# Interface mutations in a minibinder against Hirschia Skp

The binder covers an elongated, mostly helical surface of the outer membrane chaperone Skp (OmpH) from Hirschia, where hydrophobic side chains lie among glutamines and charged residues. The starting design has 64 residues and meets this surface with two helices. All structures and binding changes described here are computed by a model, not measured.

Target sequence: MSLKKLIVAFSTLFLLSPAVMQATAQTNVIVIDQAKIMTQSKAGKDVTKKLNNIAEQINKELKPSADSLQAEGQSLQTTLAPLNQNAIAQDKALVTRIQNFEKRRVELQKTQQKRAAELELTRRDAWQKFFVALEPALQAAITETSADIVIDRSSTIHTGEGVDQTDLIISKLDASTPTISVTKQSLPVPKN

Starting binder sequence: MDIDDDDDEDALDALKEALKDYLSVLNASYDGGDVFNILSISDSADGILSKAIFSLFKLFYFSS

Folding the sequences together gives this model.
């Protein structure tokens, strides 16, 4: 083999190798905005609506007791304002009113605290179901975009518009899971 | 000062103030416009009111 033929063969191999390696080095990265998915998807709006409806039901349940306490409390405030302790001690009906007011206030407090804790458990369960439903929609978006890496927008300093696929995920979630079942959680009745 | 320095007057004044504070918190549940929201209530006033009522009841046992 002549030296000229060897040099030409080496040069041809050298030109092929570097170009091929450079052409295959791209990584497909997409960005998603999870907060936007939660607030703008049909499923996220449905969770929020159902949780708000449960909060409204709790407020409707407790309102009669709160109204009654507000009225009696205002009446007691007016009645007690000009009195001294001796006048109150001599008025057994007034003492009984104060005792009954305190009992009703404590019962409202206990019920409110229980309902607030139950709503918080319900909220966590509902959003957990939401994120379970989100997973296949995210996977479908990853497949459609051929994404290698998915980054949440909250974990980025800057993103270009071309990498944001949030609306694609919302579209897939809206098609697959437009509603989330929200199940009211229960806690035992406090003793004491 | 028309009560002078009696600890019994301090218990009644504490009750009146604690009742005012509790009613203010309860009224805030209605200040969301058209919507009652008891789930937003602060519970800072509840313990003070309970203590004030208990202190006043102690006085009634000794005065009756």
């Amino acid at each position: 083999m002549s030296l000229k033929k060897l040099i030409v063969a080496f040069s041809t191999l050298f030109l092929l190798s570097p170009a091929v390696m450079q052409a295959t080095a791209q990584t497909n990265v997409i960005v998603i905005d999870q907060a936007k998915i939660m607030t703008q998807s049909k499923a996220g709006k449905d969770v929020t609506k159902k949780l708000n409806n449960i909060a409204e039901q709790i407020n409707k349940e407790l309102k009669p007791s709160a109204d009654s306490l507000q009225a009696e409390g205002q009446s007691l405030q007016t009645t007690l304002a000009p009195l001294n302790q001796n006048a109150i001690a001599q008025d057994k009906a007034l003492v009984t009113r104060i005792q009954n007011f305190e009992k009703r206030r404590v019962e409202l407090q206990k019920t409110q605290q229980k309902r607030a804790a139950e709503l918080e458990l319900t909220r966590r369960d509902a959003w957990q179901k939401f994120f379970v439903a989100l997973e296949p929609a995210l996977q479908a978006a990853i497949t459609e975009t051929s994404a290698d890496i998915v980054i949440d927008r909250s974990s980025t300093i800057h993103t270009g518009e071309g990498v944001d696929q949030t609306d694609l995920i919302i579209s897939k979630l809206d098609a697959s899971t437009p509603t989330i079942s929200v199940t009211k959680q229960s806690l035992p009745v406090p003793k004491n | 000062m028309d009560i002078d320095d009696d600890d019994d007057e301090d218990a009644l004044d504490a009750l009146k103030e604690a009742l005012k504070d509790y009613l203010s918190v309860l009224n805030a549940s209605y200040d969301g416009g058209d919507v009652f929201n008891i789930l937003s209530i602060s519970d800072s006033a509840d313990g003070i009111l309970s203590k004030a009522i208990f202190s006043l009841f102690k006085l009634f046992y000794f005065s009756s």

Each trial mutates the best design so far and is compared with it. Mutated positions always belong to the binder.

## Central helix contacts and the rim near target Q85

Trial 1 changes L to F at position 23 and I to L at position 53. L23 lies against target G73, Q74 and Q77, and I53 against target I98 and E102. Predicted affinity decreases sharply, and the starting design stays. The variant cannot be placed reliably on the target. A phenyl ring may be too bulky for the shallow surface over the glycine, although position 53 could also be responsible.

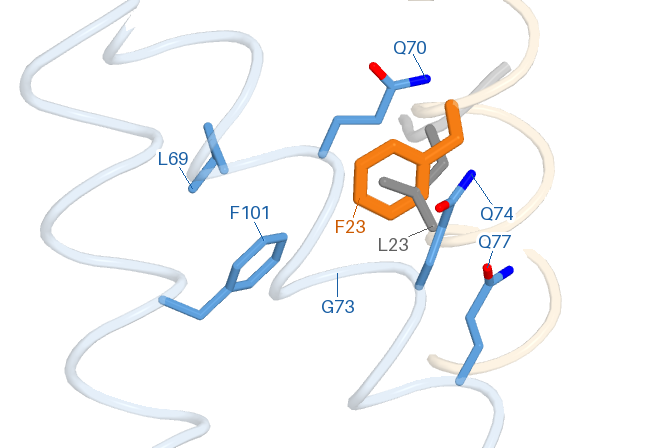
L to F at position 23 near target G73, Q74 and Q77, with the old side chain gray, the new one orange and target residues blue. Throughout, dashed lines are the polar contacts of just the one model drawn; the description keeps to bonds found in a majority of the models.

Trial 2 changes I to V at position 41, which has no lasting target contact, and L to Y at position 59, which grazes target Q85. The pair is predicted to strengthen binding and is carried forward. V41 remains off the interface, while Y59 rests against target Q85. A broad ring against the glutamine amide plausibly explains the gain, but neither mutation is tested alone.

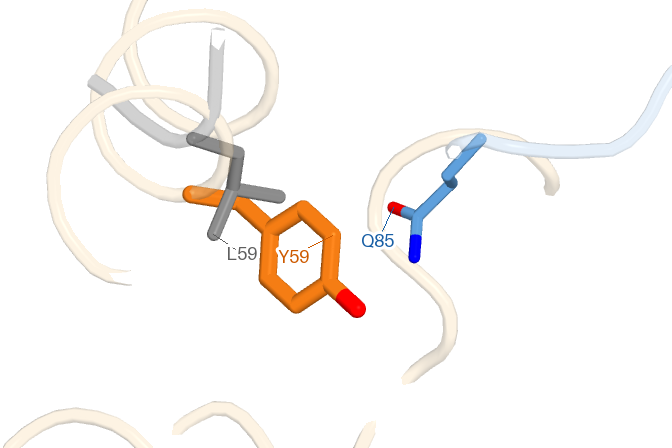
L to Y at position 59 beside target Q85.

## The target helix around N59 and Q70, and the rim

Trial 3 changes L to H at position 26 and V to L at position 35. L26 contacts target L69 and Q70; V35 touches target A66 and makes a backbone hydrogen bond to target N59. The mutations are predicted to be tolerated, without a gain, and are not kept. H26 only brushes target Q70, and L35 sits loosely near target I58, N59, Q112 and R115. Binder N27 also loses its hydrogen bond to target Q70, suggesting that this design can spare some contact there.

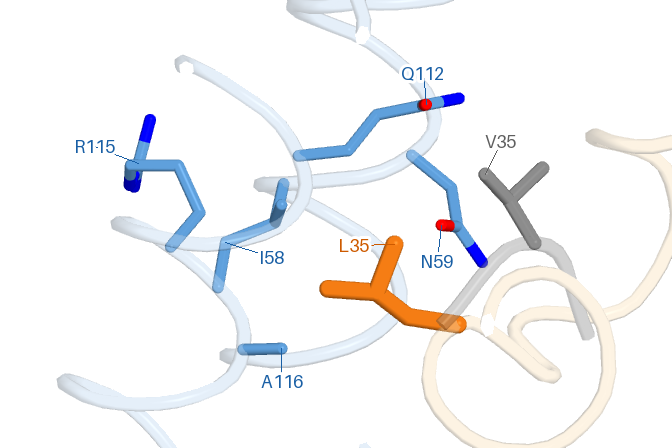
V to L at position 35 near target I58, N59, Q112 and R115, with the old binder overlaid on the new pose.

Trial 4 combines D to A at position 8 with V to L at position 35. D8 has no stable partner in this design, and V35 meets target N59 and A66. Predicted affinity is essentially unchanged, so neither is retained. A8 touches target Q85 and L35 lies against target L62, K63 and A66. These additions may be offset as binder F36 and L56 lose contact with target N59 and Q85, respectively.

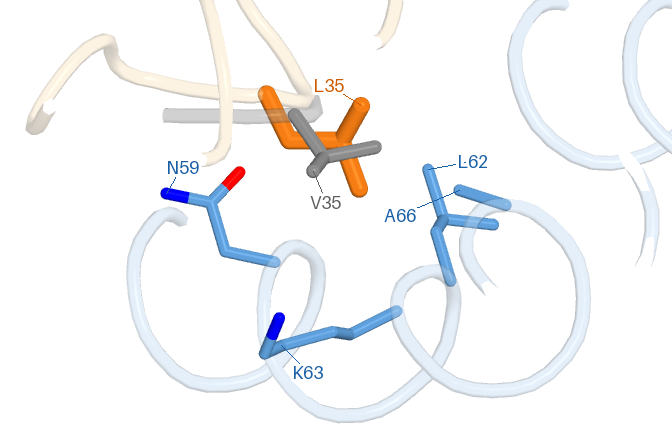
V to L at position 35 with target N59, L62, K63 and A66.

Trial 5 changes N to Y at position 27 and F to I at position 60. N27 hydrogen-bonds to target Q70, and F60 covers target Q85, I88 and A89. The variant is expected to be a much stronger binder and becomes the best design so far. Y27 only skims target Q70 and I60 retains target A89, so their own contacts do not explain the gain. The helices may seat better overall: binder Y30 reaches target L62, and binder D8 and L23 gain backbone hydrogen bonds to target Q85 and Q70, respectively.

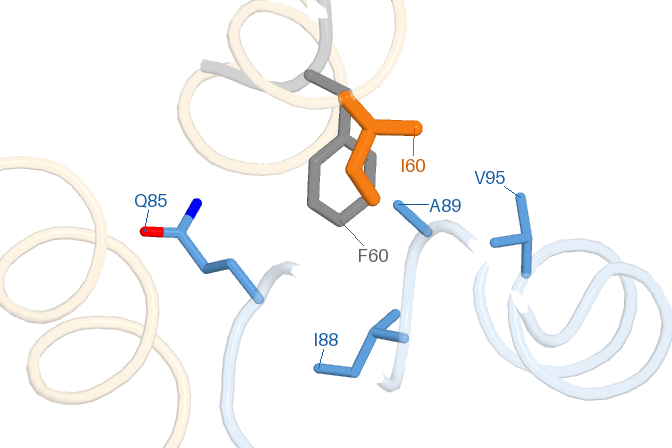
F to I at position 60 with target Q85, I88, A89 and V95.

## The face of binder helix 1

Trial 6 changes L to I at position 15, which lightly touches target L80, and L to W at position 26, which sits against target A66, L69 and Q70. This is predicted to weaken binding greatly and is discarded. I15 remains peripheral, while W26 loses target L69. The binder shifts and its Y30 leaves target L62 and A66, possibly because the large indole does not fit between the helices.

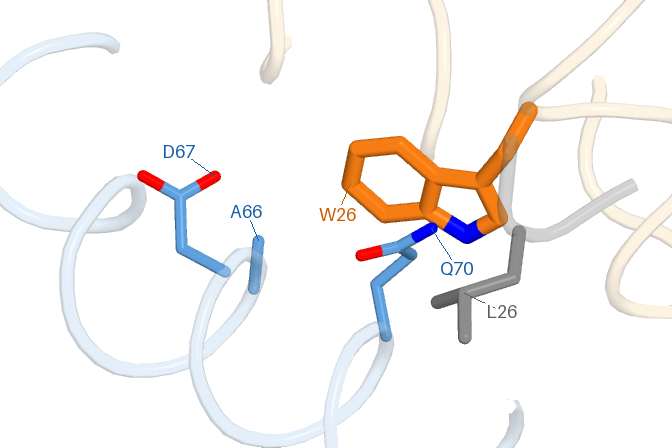
L to W at position 26 near target A66, D67 and Q70, with the old binder overlaid on the new pose.

Trial 7 changes D to H at position 8 and K to L at position 16. D8 touches target Q85 and makes a backbone hydrogen bond to it; K16 lies along target L80 and A81 and hydrogen-bonds to their backbone. Little change in affinity is predicted, and the pair is not adopted. H8 preserves the aspartate's contacts, whereas L16 loses the hydrogen bonds and makes only glancing contact. Neither original side chain appears essential.

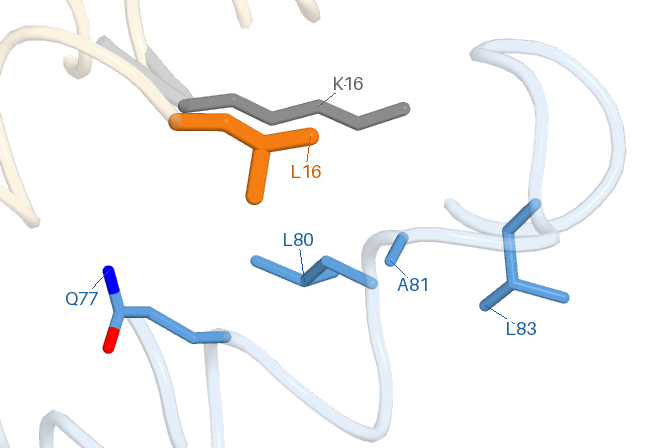
K to L at position 16 with target Q77, L80, A81 and L83.

Trial 8 changes L to R at position 23 and L to W at position 26. L23 spans target Q70, G73, Q74 and Q77, next to L26 on target A66, L69 and Q70. The combination is predicted to be highly damaging and is dropped. R23 scarcely reaches target Q70, and in a shifted pose W26 moves to target I58, L62 and Q112. Binder Y30 is again displaced. Both tryptophan variants thus point to excess bulk at position 26, though arginine may add its own cost.

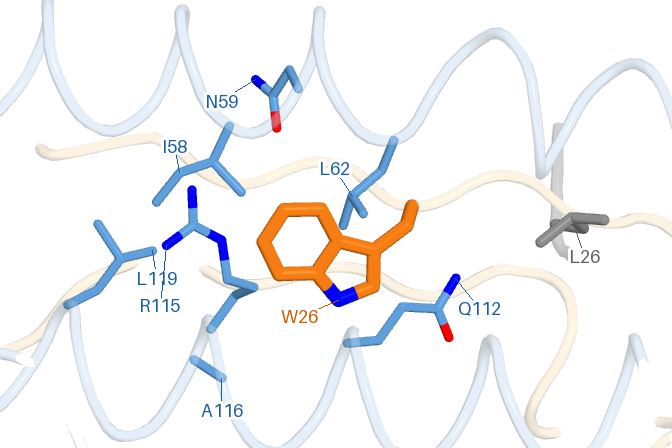
L to W at position 26 near target I58, L62 and Q112, with the old binder overlaid on the new pose.

## The target surface from Q85 to Q109

Trial 9 changes D to S at position 46 and F to W at position 57. D46 forms a salt bridge with target R105 and touches target Q109; F57 covers target V95, I98 and Q99. Predicted affinity decreases, and both original residues stay. S46 hydrogen-bonds to the same partners but cannot pair charges, and W57 retains only target Q99. Either the lost salt bridge or the reduced hydrophobic contact could account for the decline.

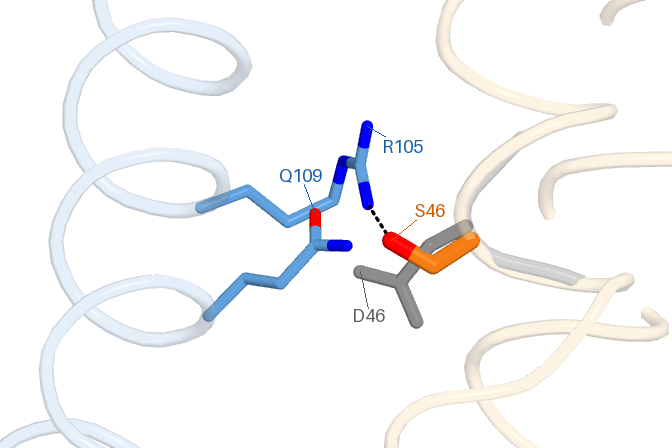
D to S at position 46 with target R105 and Q109.

Trial 10 changes A to G at position 11 and L to I at position 56. Both residues meet target Q85, A11 only faintly. The mutations are expected to hurt binding and are left out. The contacts are unchanged and offer no explanation, although glycine and isoleucine both favor helices less than the residues they replace.

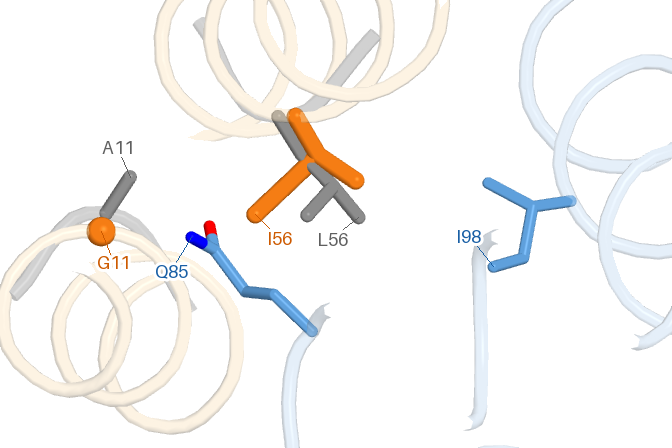
L to I at position 56 and A to G at position 11, with target Q85 and I98.

Trial 11 changes L to Q at position 19 and F to Q at position 57. L19 nestles among target L76, Q77 and F101, and F57 lies on target V95, I98 and Q99. The variant is expected to be a far weaker binder and is set aside. No dependable bound arrangement emerges. Polar amides probably cover these largely hydrophobic patches poorly, but their separate effects are unknown.

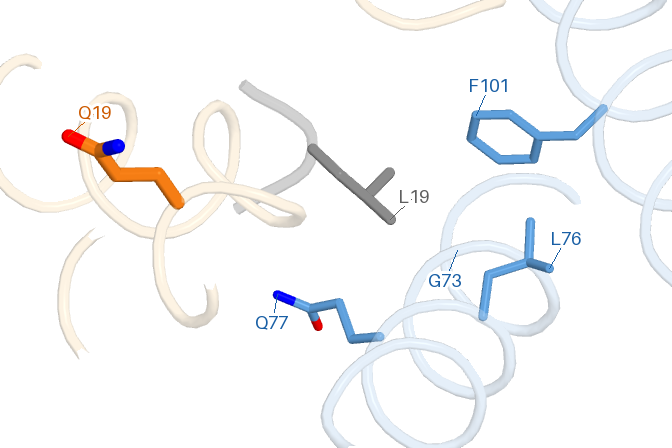
L to Q at position 19 near target L76, Q77 and F101, with the variant overlaid on the earlier pose.

## The junction of the binder helices and its neighbors

Trial 12 changes V to L at position 35, which now touches target E56, and S to L at position 42, which has no persistent contact. Together they are predicted to be advantageous, and both are kept. Each leucine grazes target Q112, with L35 also near target N59 and L62. Binder Y30 gains contact with target N59 and K63 and a hydrogen bond to target Q112, so the benefit may be indirect. L35 brings no gain in trials 3 and 4, which suggests a role for L42 or the altered background.

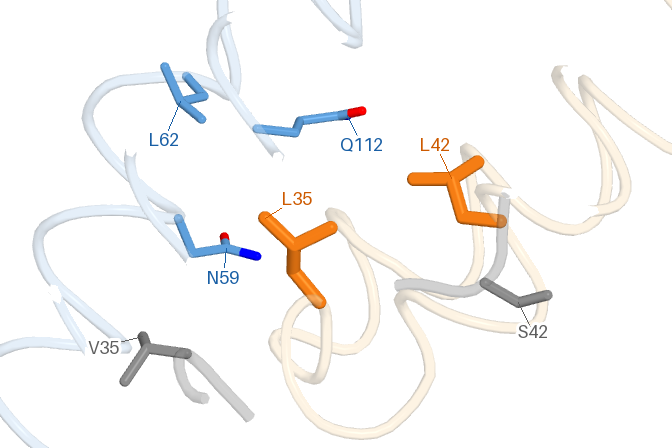
V to L at position 35 and S to L at position 42 near target N59, L62 and Q112, with the old binder overlaid on the new pose.

Trial 13 changes L to H at position 26, now resting on target A66, and D to Q at position 46, the salt-bridge partner of target R105. A large loss of affinity is predicted, and the pair is rejected. The variant's placement is uncertain. Because H26 is tolerated in trial 3 and trial 9 also removes D46, the missing charge is a plausible cause, though histidine may suit the current pose less well.

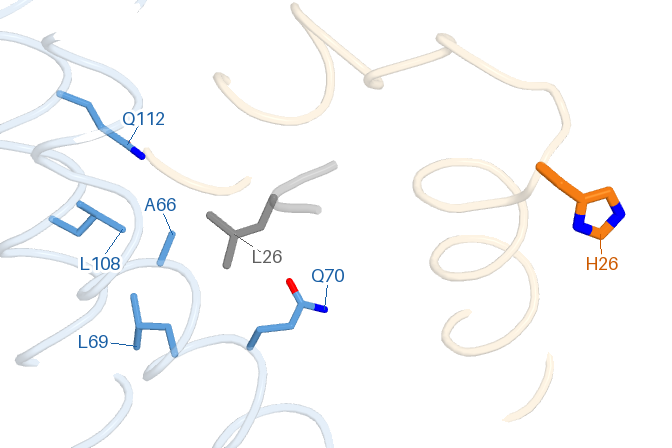
L to H at position 26 near target A66, L69 and Q70, with the variant overlaid on the earlier pose.

Trial 14 changes Y to F at position 22 and F to V at position 36. Y22 leans on target R105, while F36 now sits among target A55, I58, R115, A116 and L119. The mutations are predicted to weaken binding severely and are not retained. F22 keeps its partner and adds target L69 and F101, but V36 makes only a backbone hydrogen bond to target N59. Valine is probably too short to fill the site that the ring occupies.

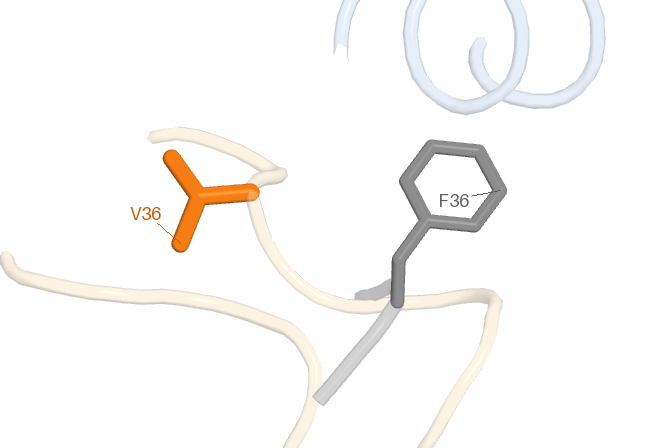
F to V at position 36, with the old binder overlaid on the new pose and no target residue near enough to draw.

Trial 15 changes D to A at position 8 and Y to I at position 30. D8 makes a backbone hydrogen bond to target Q85; Y30 lies across target N59, L62, K63 and A66 and hydrogen-bonds to target Q112. Predicted affinity decreases steeply, leaving the best design so far in place. A8 touches target Q85, I30 reaches only target A66 and D67, and binder D31 loses its salt bridge with target K63. With A8 tolerated in trial 4, removal of the tyrosine is the likelier cause.

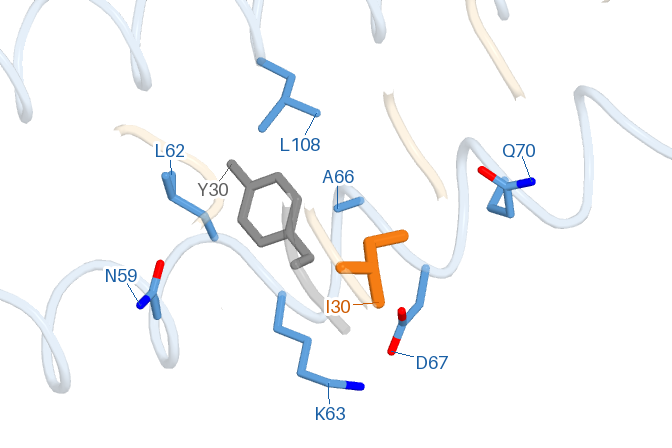
Y to I at position 30 with target N59, L62, K63, A66 and D67.

Trial 16 pairs L to H at position 26 with F to V at position 36. L26 touches target A66, and F36 occupies the site around target I58 and L119. This is expected to hurt binding badly, and neither mutation is kept. No reliable pose is available to explain the result, but it agrees with trial 14 in suggesting a need for the ring at position 36. Histidine may also contribute.

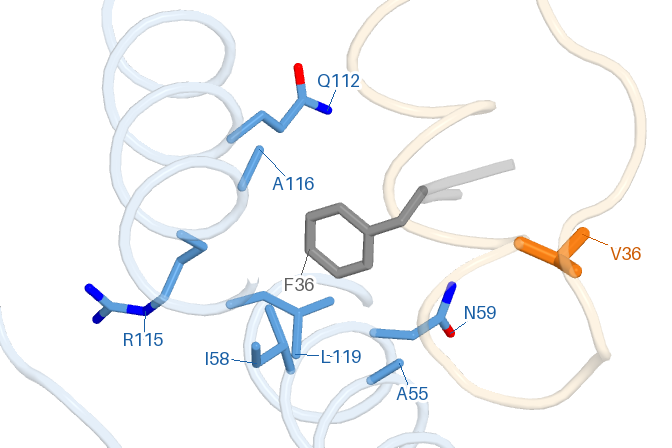
F to V at position 36 near target A55, I58, R115, A116 and L119, with the variant overlaid on the earlier pose.

Trial 17 changes Y to S at position 30, which links the target helix around L62 to target Q112, and I to M at position 60, which touches target A89. The pair is predicted to be strongly damaging and is discarded. M60 adds contact with target I88, while S30 only hydrogen-bonds to target Q70, and the bridge from binder D31 to target K63 disappears again. As in trial 15, a smaller side chain seems unable to replace the tyrosine.

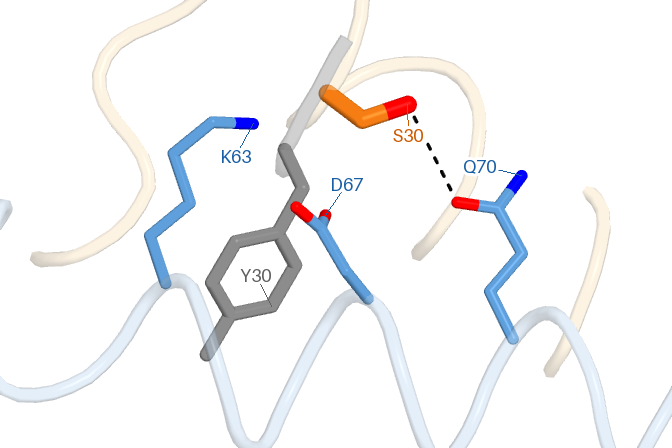
Y to S at position 30 near target K63, D67 and Q70, with the old binder overlaid on the new pose.

## The interface as a whole

The best design overall comes from trial 12 and is predicted to bind far more strongly than the start, with a confidently modelled interface. Its new residues are Y27, L35, V41, L42, Y59 and I60.

Final binder sequence: MDIDDDDDEDALDALKEALKDYLSVLYASYDGGDLFNILSVLDSADGILSKAIFSLFKYIYFSS

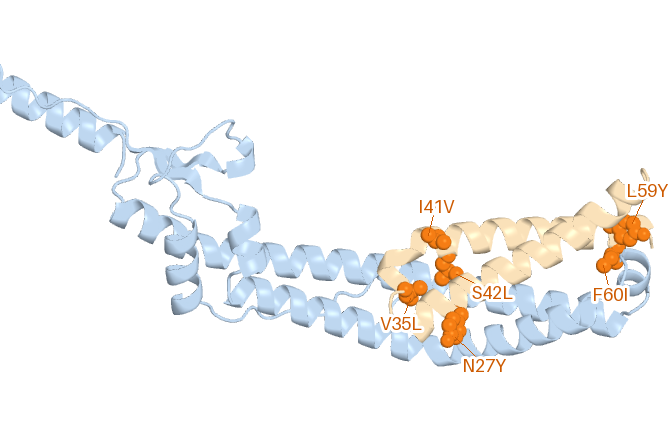
The final complex, with the target pale blue, the binder pale orange and side chains that differ from the start as orange spheres.

Although paired mutations leave individual roles inferred, the predictions favor aromatic residues near the junction of the binder helices: a tyrosine at position 30 that covers target L62 and hydrogen-bonds to target Q112, and a phenylalanine at position 36 between target I58 and L119. Along the helices, they favor leucines at positions 19, 23 and 26, phenylalanine at position 57 against target V95 and I98, and aspartate at position 46 opposite target R105. Positions 8 and 16 appear more permissive.

The predictions disfavor tryptophan at position 26, bulkier residues at position 23, smaller ones at positions 30 and 36, a neutral residue at position 46, and polar side chains on the hydrophobic patches beneath positions 19 and 57.